# Fitting a helical minibinder to phosphohistidine phosphatase

How can a helix satisfy a surface that mixes charged side chains, aromatic rings and exposed loop backbone? Polar groups give up water when they are covered and need new partners, while nonpolar groups need a close fit. This site on the 14 kDa phosphohistidine phosphatase poses both problems to a 64-residue minibinder.

Target sequence: MLSLSALGRALCSSSRAWVMAAGGQLSSVPEVELDPDGTFKYILVRVQRGTDEHRDIVRGTADAEFHNHIFEKVNPEMEKLGFVCKCLGGGKIEHNSKDKKIRVFGLSTGYGKADHSVTVEILKRTYKDYEISWSDDKK

Starting binder: SEEEEEEDAKELMLVLVDIYRREGVSRDALLAYFRSYLRRNVVSPARSRRYVRMFEELLDEAAQ

Modelled complex:
């Protein structure tokens, strides 16, 4: 039978190993997950581990009634990988995959307005043939 | 519209409840913050009281 001391060390070591083995690299986190069409809420999330290494990701879905619901889905998934998340703000995205257009606008009352110019730069890496724009307007 | 007002209030409630759960900020500090928001953004005293009751219930549930 392991002592409490030995058990604590084993569990701590096991936890660190699982986090690292579970693909604790920021490059494995998709930069963008959006619904393909519609107007829906989105959040900009900073995912990081350690000091200054981070990845900012965009998450948006019409399934979320509130911006916090998006964060509640994203945060536990990132924590299981050993990352810490901070919501950098929110807004809305209008995505038209037929016309290859995305519009980023609005804000989250709770999280604040995301820096939509950052969101657009991230989206351009995924949607290379799209017209992507942003505004500070609520609508 | 009143629907947008309530949605905005709920958006804020959920973020504040999340802060309560994870960071241990006092219940009274969160309520003071929320009441300050309501004073700036909600003209109806009755609706404001209703939003406070909703927030209090969410905080109570989060304390479980």
């Amino acid at each position: 039978m392991l002592s409490l001391s030995a058990l604590g060390r084993a569990l701590c070591s096991s936890s660190r190993a699982w986090v690292m083995a579970a693909g604790g690299q920021l490059s494995s986190v998709p930069e963008v997950e959006l619904d393909p069409d519609g107007t829906f809420k989105y959040i900009l999330v900073r995912v990081q581990r350690g000091t200054d290494e981070h990845r900012d990701i965009v998450r948006g879905t019409a399934d979320a009634e509130f911006h916090n619901h998006i964060f509640e889905k994203v945060n536990p998934e990132m924590e299981k990988l050993g990352f810490v998340c901070k919501c950098l703000g929110g807004g809305k995205i209008e995505h038209n995959s037929k016309d290859k257009k995305i519009r980023v606008f609005g804000l989250s009352t709770g999280y604040g307005k995301a820096d939509h110019s950052v969101t657009v730069e991230i989206l351009k890496r995924t949607y290379k043939d799209y017209e992507i724009s942003w505004s500070d307007d609520k609508k | 519209s009143e629907e947008e007002e309530e949605e905005d209030a709920k958006e804020l409630m959920l973020v504040l409840v999340d802060i309560y759960r994870r960071e241990g900020v006092s219940r009274d500090a969160l309520l003071a913050y929320f009441r300050s928001y309501l004073r700036r953004n909600v003209v109806s005293p009755a609706r404001s009281r209703r939003y406070v009751r909703m927030f209090e219930e969410l905080l109570d549930e989060a304390a479980q």

Structures and outcomes alike are computed, so every verdict comes from prediction rather than experiment. Each variant is made from and compared with the reference, the best design up to that point.

## Helix 1 and the target's loops

What happens when E11D shortens an acidic side chain on binder helix 1?

The mutation is expected to enhance affinity greatly. Glu11 forms a salt bridge with target Lys41, lies against Phe66 and hydrogen-bonds to His67. Asp11 gives up Lys41 and Phe66, keeps His67, and adds hydrogen bonds to target Ser108 and the Gly110 backbone. Nearby, binder Leu12 settles against target Thr109 and Gly110, while binder Asp8 loses contacts with Thr109. The shorter side chain seems to hold its carboxylate where both loops can reach it. This variant becomes the reference.

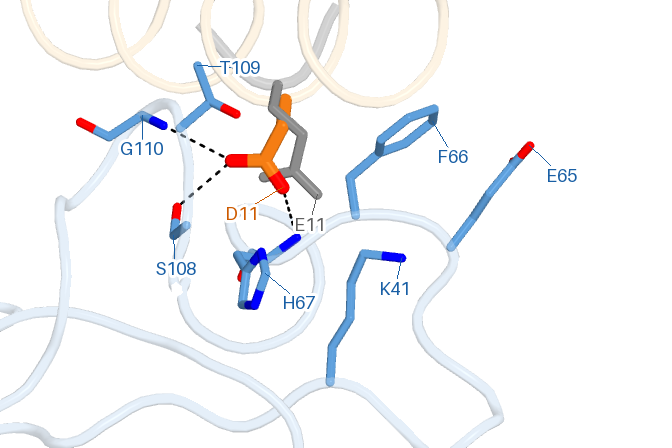
E11D is shown with the old side chain in gray, the new one in orange, and target residues including His67, Ser108 and Gly110 in blue. These views use one predicted model apiece and draw its polar contacts as dashes; the description keeps to bonds found in a majority of the models.

How does the binder fare with E7H and K10L together on helix 1?

The pair is predicted to be very harmful, and neither mutation is kept. His7 exchanges the salt bridge to target Lys41 for a hydrogen bond to the Glu65 backbone and contact with Phe66. Leu10 touches Phe66, as Lys10 does. Binder Asp11 gains a bond to the target's Thr109 backbone but sits less snugly against His67. This variant alone cannot assign the loss to either mutation.

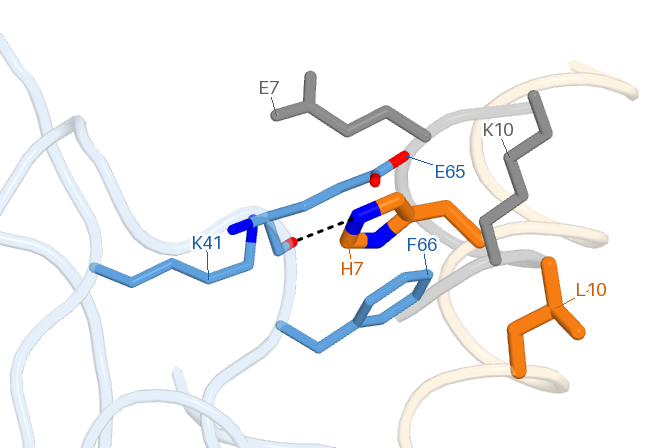
E7H and K10L appear beside target Lys41, Glu65 and Phe66.

What does K10L do by itself?

It is expected to reduce affinity sharply, so Lys10 stays. The lysine lies against target Phe66, but the leucine variant cannot be placed reliably, leaving its contacts unknown. A long, flexible chain with a charged tip may suit this spot better than a branched hydrocarbon. K10L could be enough to explain the preceding result.

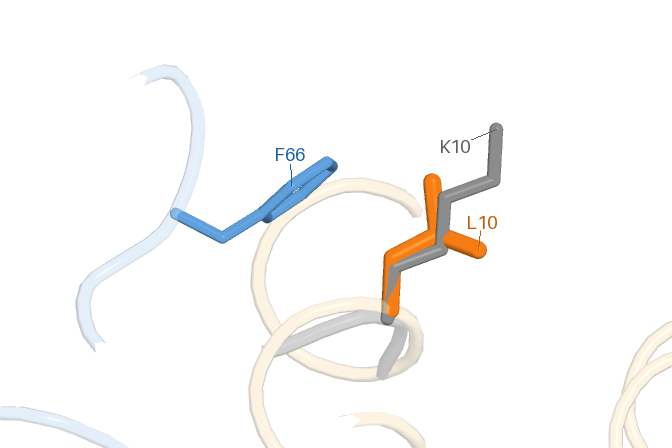
K10L is shown near target Phe66, with the variant laid onto the earlier design's pose.

What if D11E restores the glutamate while L14Y adds a ring one turn along?

This combination is expected to hurt and is set aside. Glu11 recovers its salt bridge with target Lys41 but forfeits the bonds to Ser108 and Gly110. Tyr14 touches target Phe66 and Asn68, just as Leu14 does. The earlier comparison at position 11 makes D11E the likely cause, although the tyrosine's own effect is not separated here.

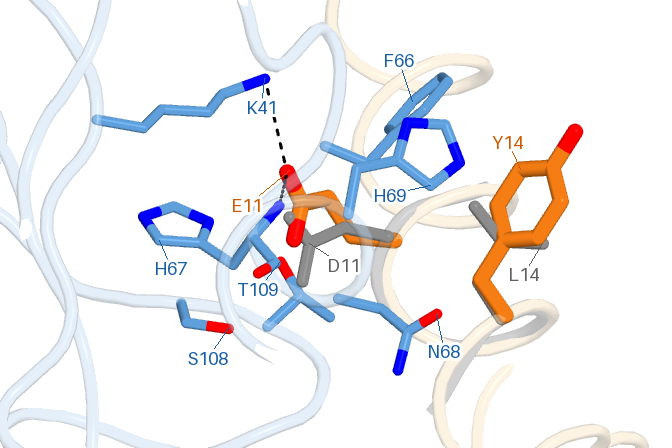
D11E and L14Y are drawn with target residues including Lys41, Phe66, His67 and Asn68.

## The acidic start of helix 1

How does E7V, replacing an acid with a small branched hydrocarbon, affect the design?

A large reduction in affinity is expected, and the reference stands. Binder Glu7 pairs with target Lys41, whereas Val7 only grazes Lys41, Glu65 and Phe66. The salt bridge from binder Asp8 to target Lys138 also disappears, though Asp11 gains a bond to the target's Thr109 backbone. Valine may offer too little in return, or its branched shape may disturb this end of the helix.

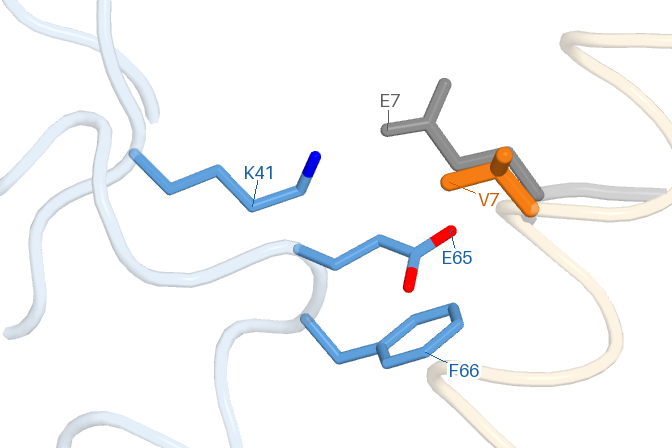
E7V is shown with target Lys41, Glu65 and Phe66.

What follows from reversing the neighboring charge with D8K?

The reversal is predicted to be strongly harmful, so Asp8 is retained. Its salt bridge with target Lys138 gives way to a close approach between positive charges, and binder Asp11 loses its hydrogen bond to the target's His67 backbone. Repulsion plausibly costs something directly and also unsettles the next turn of the helix.

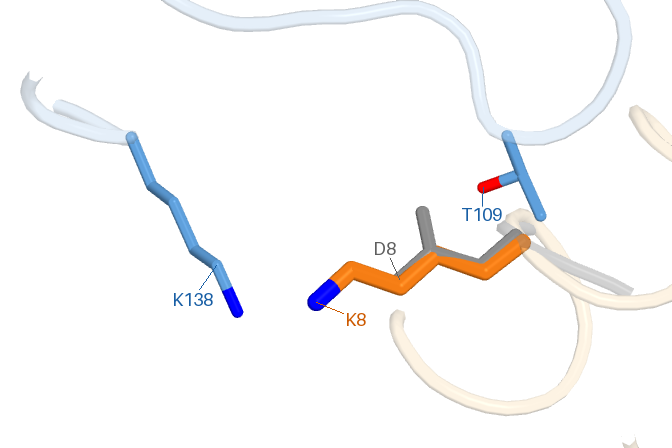
D8K appears beside target Thr109 and Lys138.

## Side chains that cover the loops

What is the effect of V15I, which adds one carbon midway along helix 1?

It is expected to hurt badly and is dropped. Binder Val15 rests against target Gly110 and Tyr111. With isoleucine, no dependable bound arrangement emerges, so there are no new contacts to compare. Crowding is a reasonable guess, since a side chain resting on glycine is already close to the target's backbone.

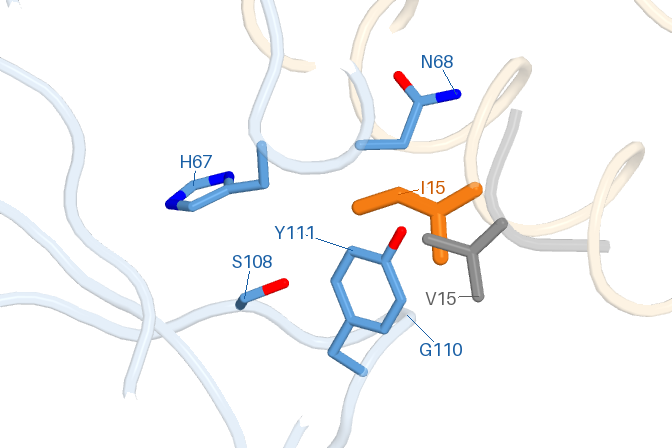
V15I is drawn among target His67, Asn68, Ser108, Gly110 and Tyr111.

How does L14Y behave when Asp11 is left in place?

Here the mutation is expected to enhance affinity. Tyr14 keeps leucine's contacts with target Phe66 and Asn68 and extends to His69. Binder Asp11 adds a bond to the target's Thr109 backbone, and binder Arg21 pairs with target Glu72, although binder Asp18 also comes near that acid. The broad ring probably covers this partly aromatic, partly polar patch better. The result also points to D11E as the liability in the earlier pair. The reference now carries E11D and L14Y.

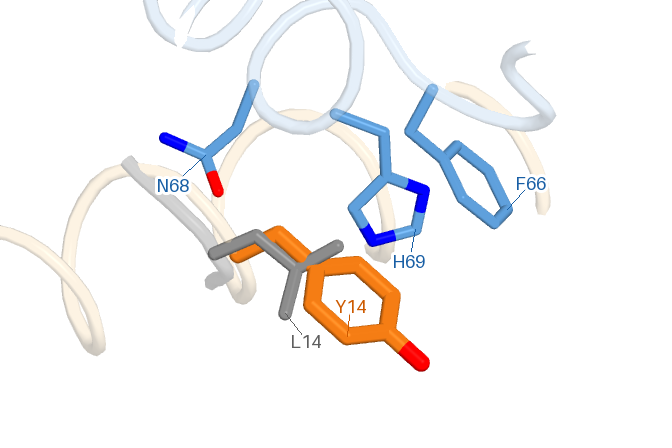
L14Y is shown against target Phe66, Asn68 and His69.

Does it matter if Y37F removes a hydroxyl from binder helix 2?

The change is predicted to be harmless but brings no clear gain, so Tyr37 remains. Either ring leans on target Thr109, suggesting that the hydroxyl contributes little. Around that threonine, binder Asp8 trades a backbone hydrogen bond for a packing contact, and binder Leu12 loses touch.

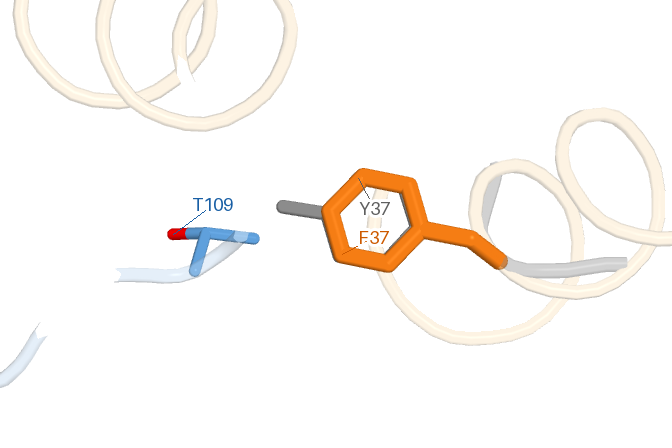
Y37F appears next to target Thr109.

## The charged edges of the interface

What happens when E7G removes the side chain altogether?

Affinity is expected to stay about the same, and the reference is unchanged. Gly7 loses the salt bridge to target Lys41 and scarcely reaches Phe66, while binder Asp18 is no longer close to target Glu72. The bridge thus appears dispensable in this reference, and its loss is an incomplete explanation for E7V. Valine's shape, or the absence of Tyr14 in that variant, may matter.

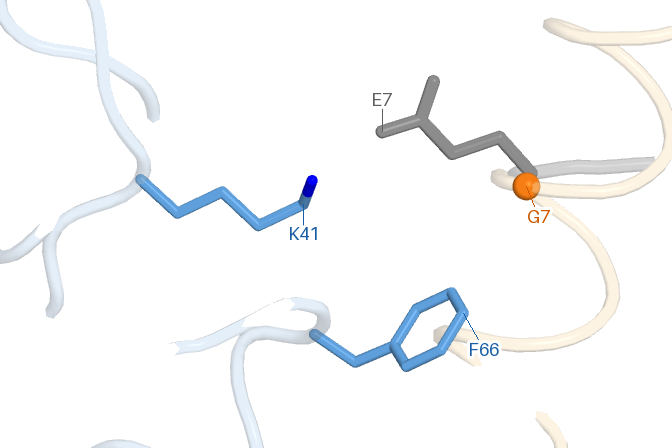
E7G is drawn with target Lys41 and Phe66.

What comes of E4D and R21K, which preserve the charges at opposite ends of helix 1?

Together they are predicted to be neutral, and neither is adopted. Asp4 maintains the salt bridge that Glu4 makes with target Lys139. Lys21 only brushes target Glu72, where Arg21 forms a salt bridge. Unless the mutations offset each other, that outlying bridge seems to add little.

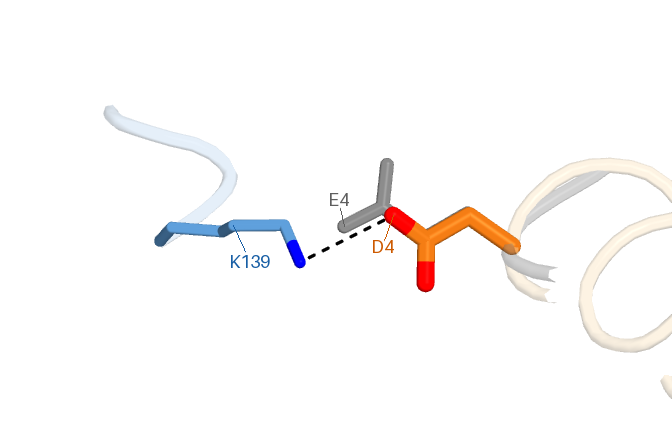
E4D is shown near target Lys139, with the old binder laid onto the new pose.

How does the site respond to a positive charge from E7R?

This mutation is expected to reduce affinity and is not kept. Arg7 loses the pairing with target Lys41 and makes only glancing contact with Phe66, while binder Tyr14 slips away from target His69. Because glycine drops the same bridge without penalty, arginine probably brings a cost of its own, perhaps its bulk or its charge in the vicinity of Lys41.

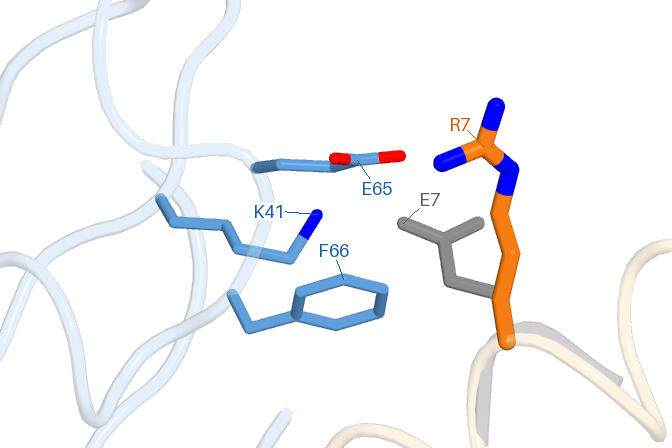
E7R appears with target Lys41, Glu65 and Phe66.

What results when E7H is combined with Y33K on helix 2?

The pair is expected to help. In place of glutamate's salt bridge, His7 hydrogen-bonds to target Lys41 and the Glu65 backbone, and nestles against Glu65 and Phe66. Binder Tyr14 loses its contact with target His69, and position 33 has no lasting target contact as either tyrosine or lysine. Histidine's compact polar ring is an attractive explanation, but an indirect effect of Lys33 cannot be excluded. Both mutations join the reference.

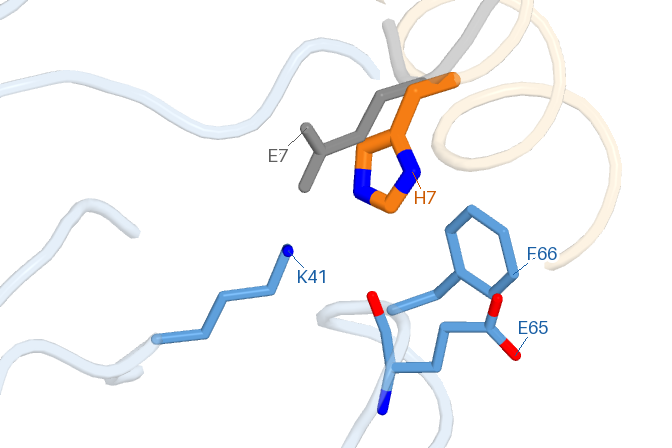
E7H is shown beside target Lys41, Glu65 and Phe66.

## From the middle of helix 1 to the target's helix

What does D11E do alone in this reference?

It is predicted to be harmful, so Asp11 stays. Glu11 still bonds to target His67 and touches Phe66, but lacks aspartate's bonds to Ser108 and the backbone of Thr109 and Gly110. This time it forms no bridge to Lys41, and binder Leu12 parts from target Gly110. Since the charge is the same, side-chain length is the likely issue.

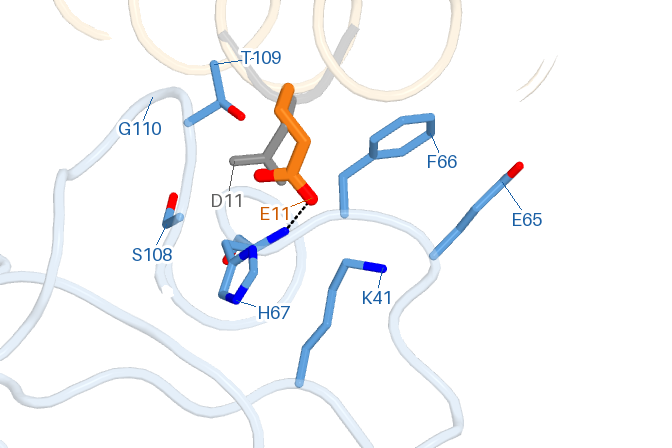
D11E is drawn among target residues including His67, Ser108, Thr109 and Gly110.

How much does R22K, near the end of helix 1, change matters?

Little change in affinity is expected, and Arg22 is retained. The arginine skims target Phe71, Asn75 and Glu79, whereas Lys22 forms a salt bridge with Glu72. At an interface's edge, water competes for charged groups, which may explain why the new pair brings no evident benefit.

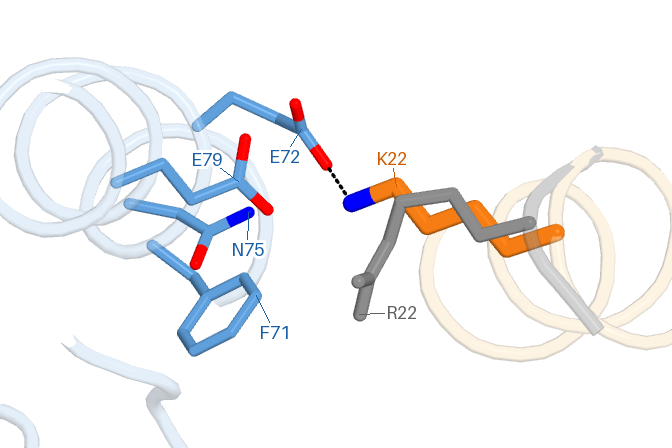
R22K appears with target Phe71, Glu72, Asn75 and Glu79.

What if Y14E and D18E put glutamates on successive turns?

The combination is expected to reduce affinity substantially and is discarded. Glu14 still touches target Phe66 and Asn68, but offers a charge where there was a ring. Glu18 leaves target Asn68 and Glu72 to contact Phe71 and hydrogen-bond to Tyr111. Lost aromatic coverage is a plausible cause, though neither mutation is isolated.

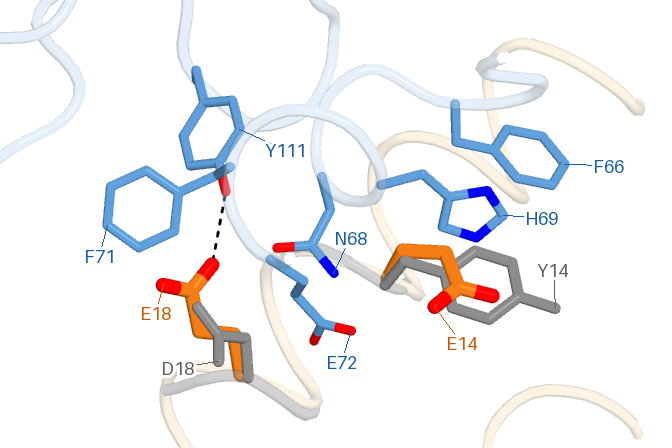
Y14E and D18E are shown with target residues including Phe66, Asn68, Phe71 and Tyr111.

What is the consequence of removing a charge with D18S?

The mutation is predicted to be harmless, with no clear advantage, and is not carried forward. Binder Asp18 hydrogen-bonds to target Asn68 but sits near the like-charged Glu72. Ser18 bonds to Glu72 instead, and binder Arg22 gains a salt bridge to that acid. These gains may roughly balance the lost bond to Asn68.

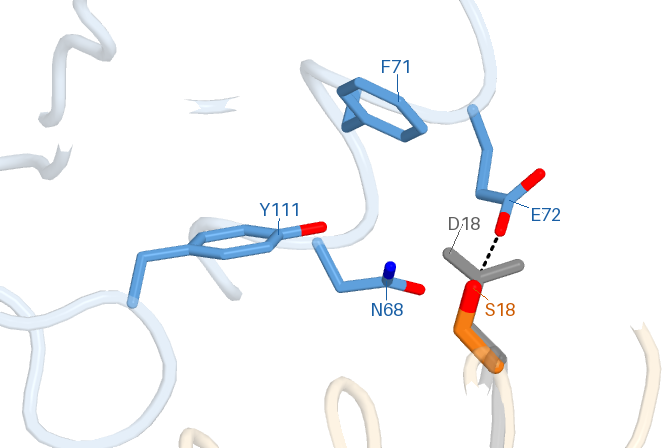
D18S is drawn beside target Asn68, Phe71, Glu72 and Tyr111.

How does the design fare when V15S introduces a smaller, polar side chain?

It is expected to hurt severely, so Val15 stays. Ser15 still touches target Gly110 and Tyr111, but binder Asp11 loses its bonds to Ser108 and the Thr109 and Gly110 backbone. New contacts from binder Asp11, Asp18 and Arg22 to target Phe66, Tyr111 and Phe71, respectively, do not appear to compensate. Taken with V15I, this suggests that valine's particular size and nonpolar surface help seat Asp11 against the loop.

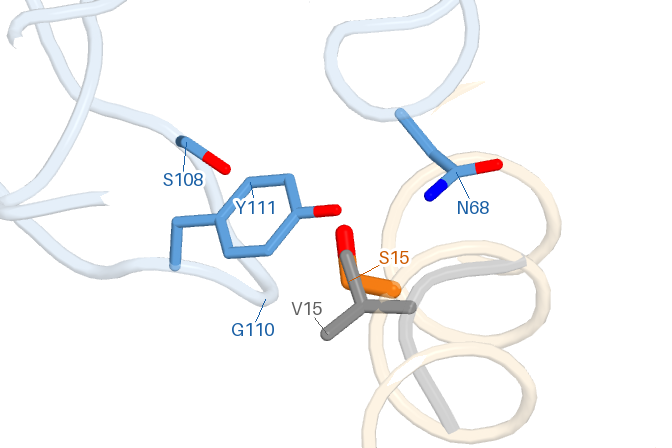
V15S appears among target Asn68, Ser108, Gly110 and Tyr111.

## The interface as a whole

The best design carries E7H, E11D, L14Y and Y33K. It is expected to have much higher affinity than the starting binder, and its interface is predicted with confidence.

Final binder: SEEEEEHDAKDLMYVLVDIYRREGVSRDALLAKFRSYLRRNVVSPARSRRYVRMFEELLDEAAQ

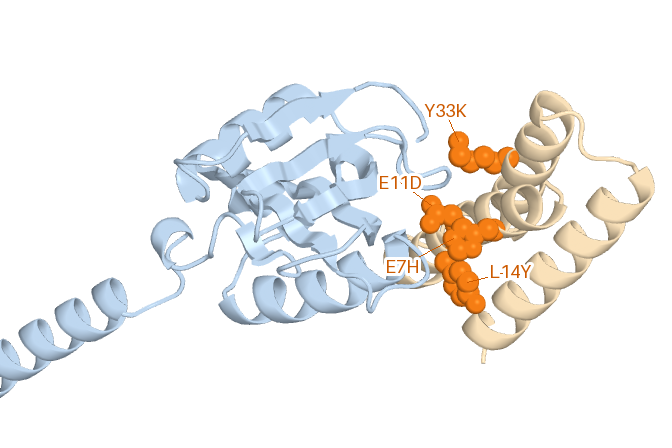
The final complex shows the target in pale blue and the binder in pale orange, with side chains that differ from the start as orange spheres.

The predictions favor an interface carried by one face of helix 1. At its center is a short acid, Asp11, linking target His67 to the loop from Ser108 to Gly110. Around it they favor valine at binder position 15 against target Gly110 and Tyr111, tyrosine at 14 over Phe66 and Asn68, lysine at 10 along Phe66, and an acid at 8 facing Lys138. Histidine at binder position 7 is favored in company with Lys33, while the changes tried at 4, 21, 22 and 37, and serine at 18, make little difference.

The predictions disfavor lengthening the acid at 11, replacing Val15 with isoleucine or serine, placing leucine at 10 or lysine at 8, and using valine or arginine at 7. Overall, they reward a close fit and well-placed hydrogen bonds to the target's loops more than extra salt bridges at the rim.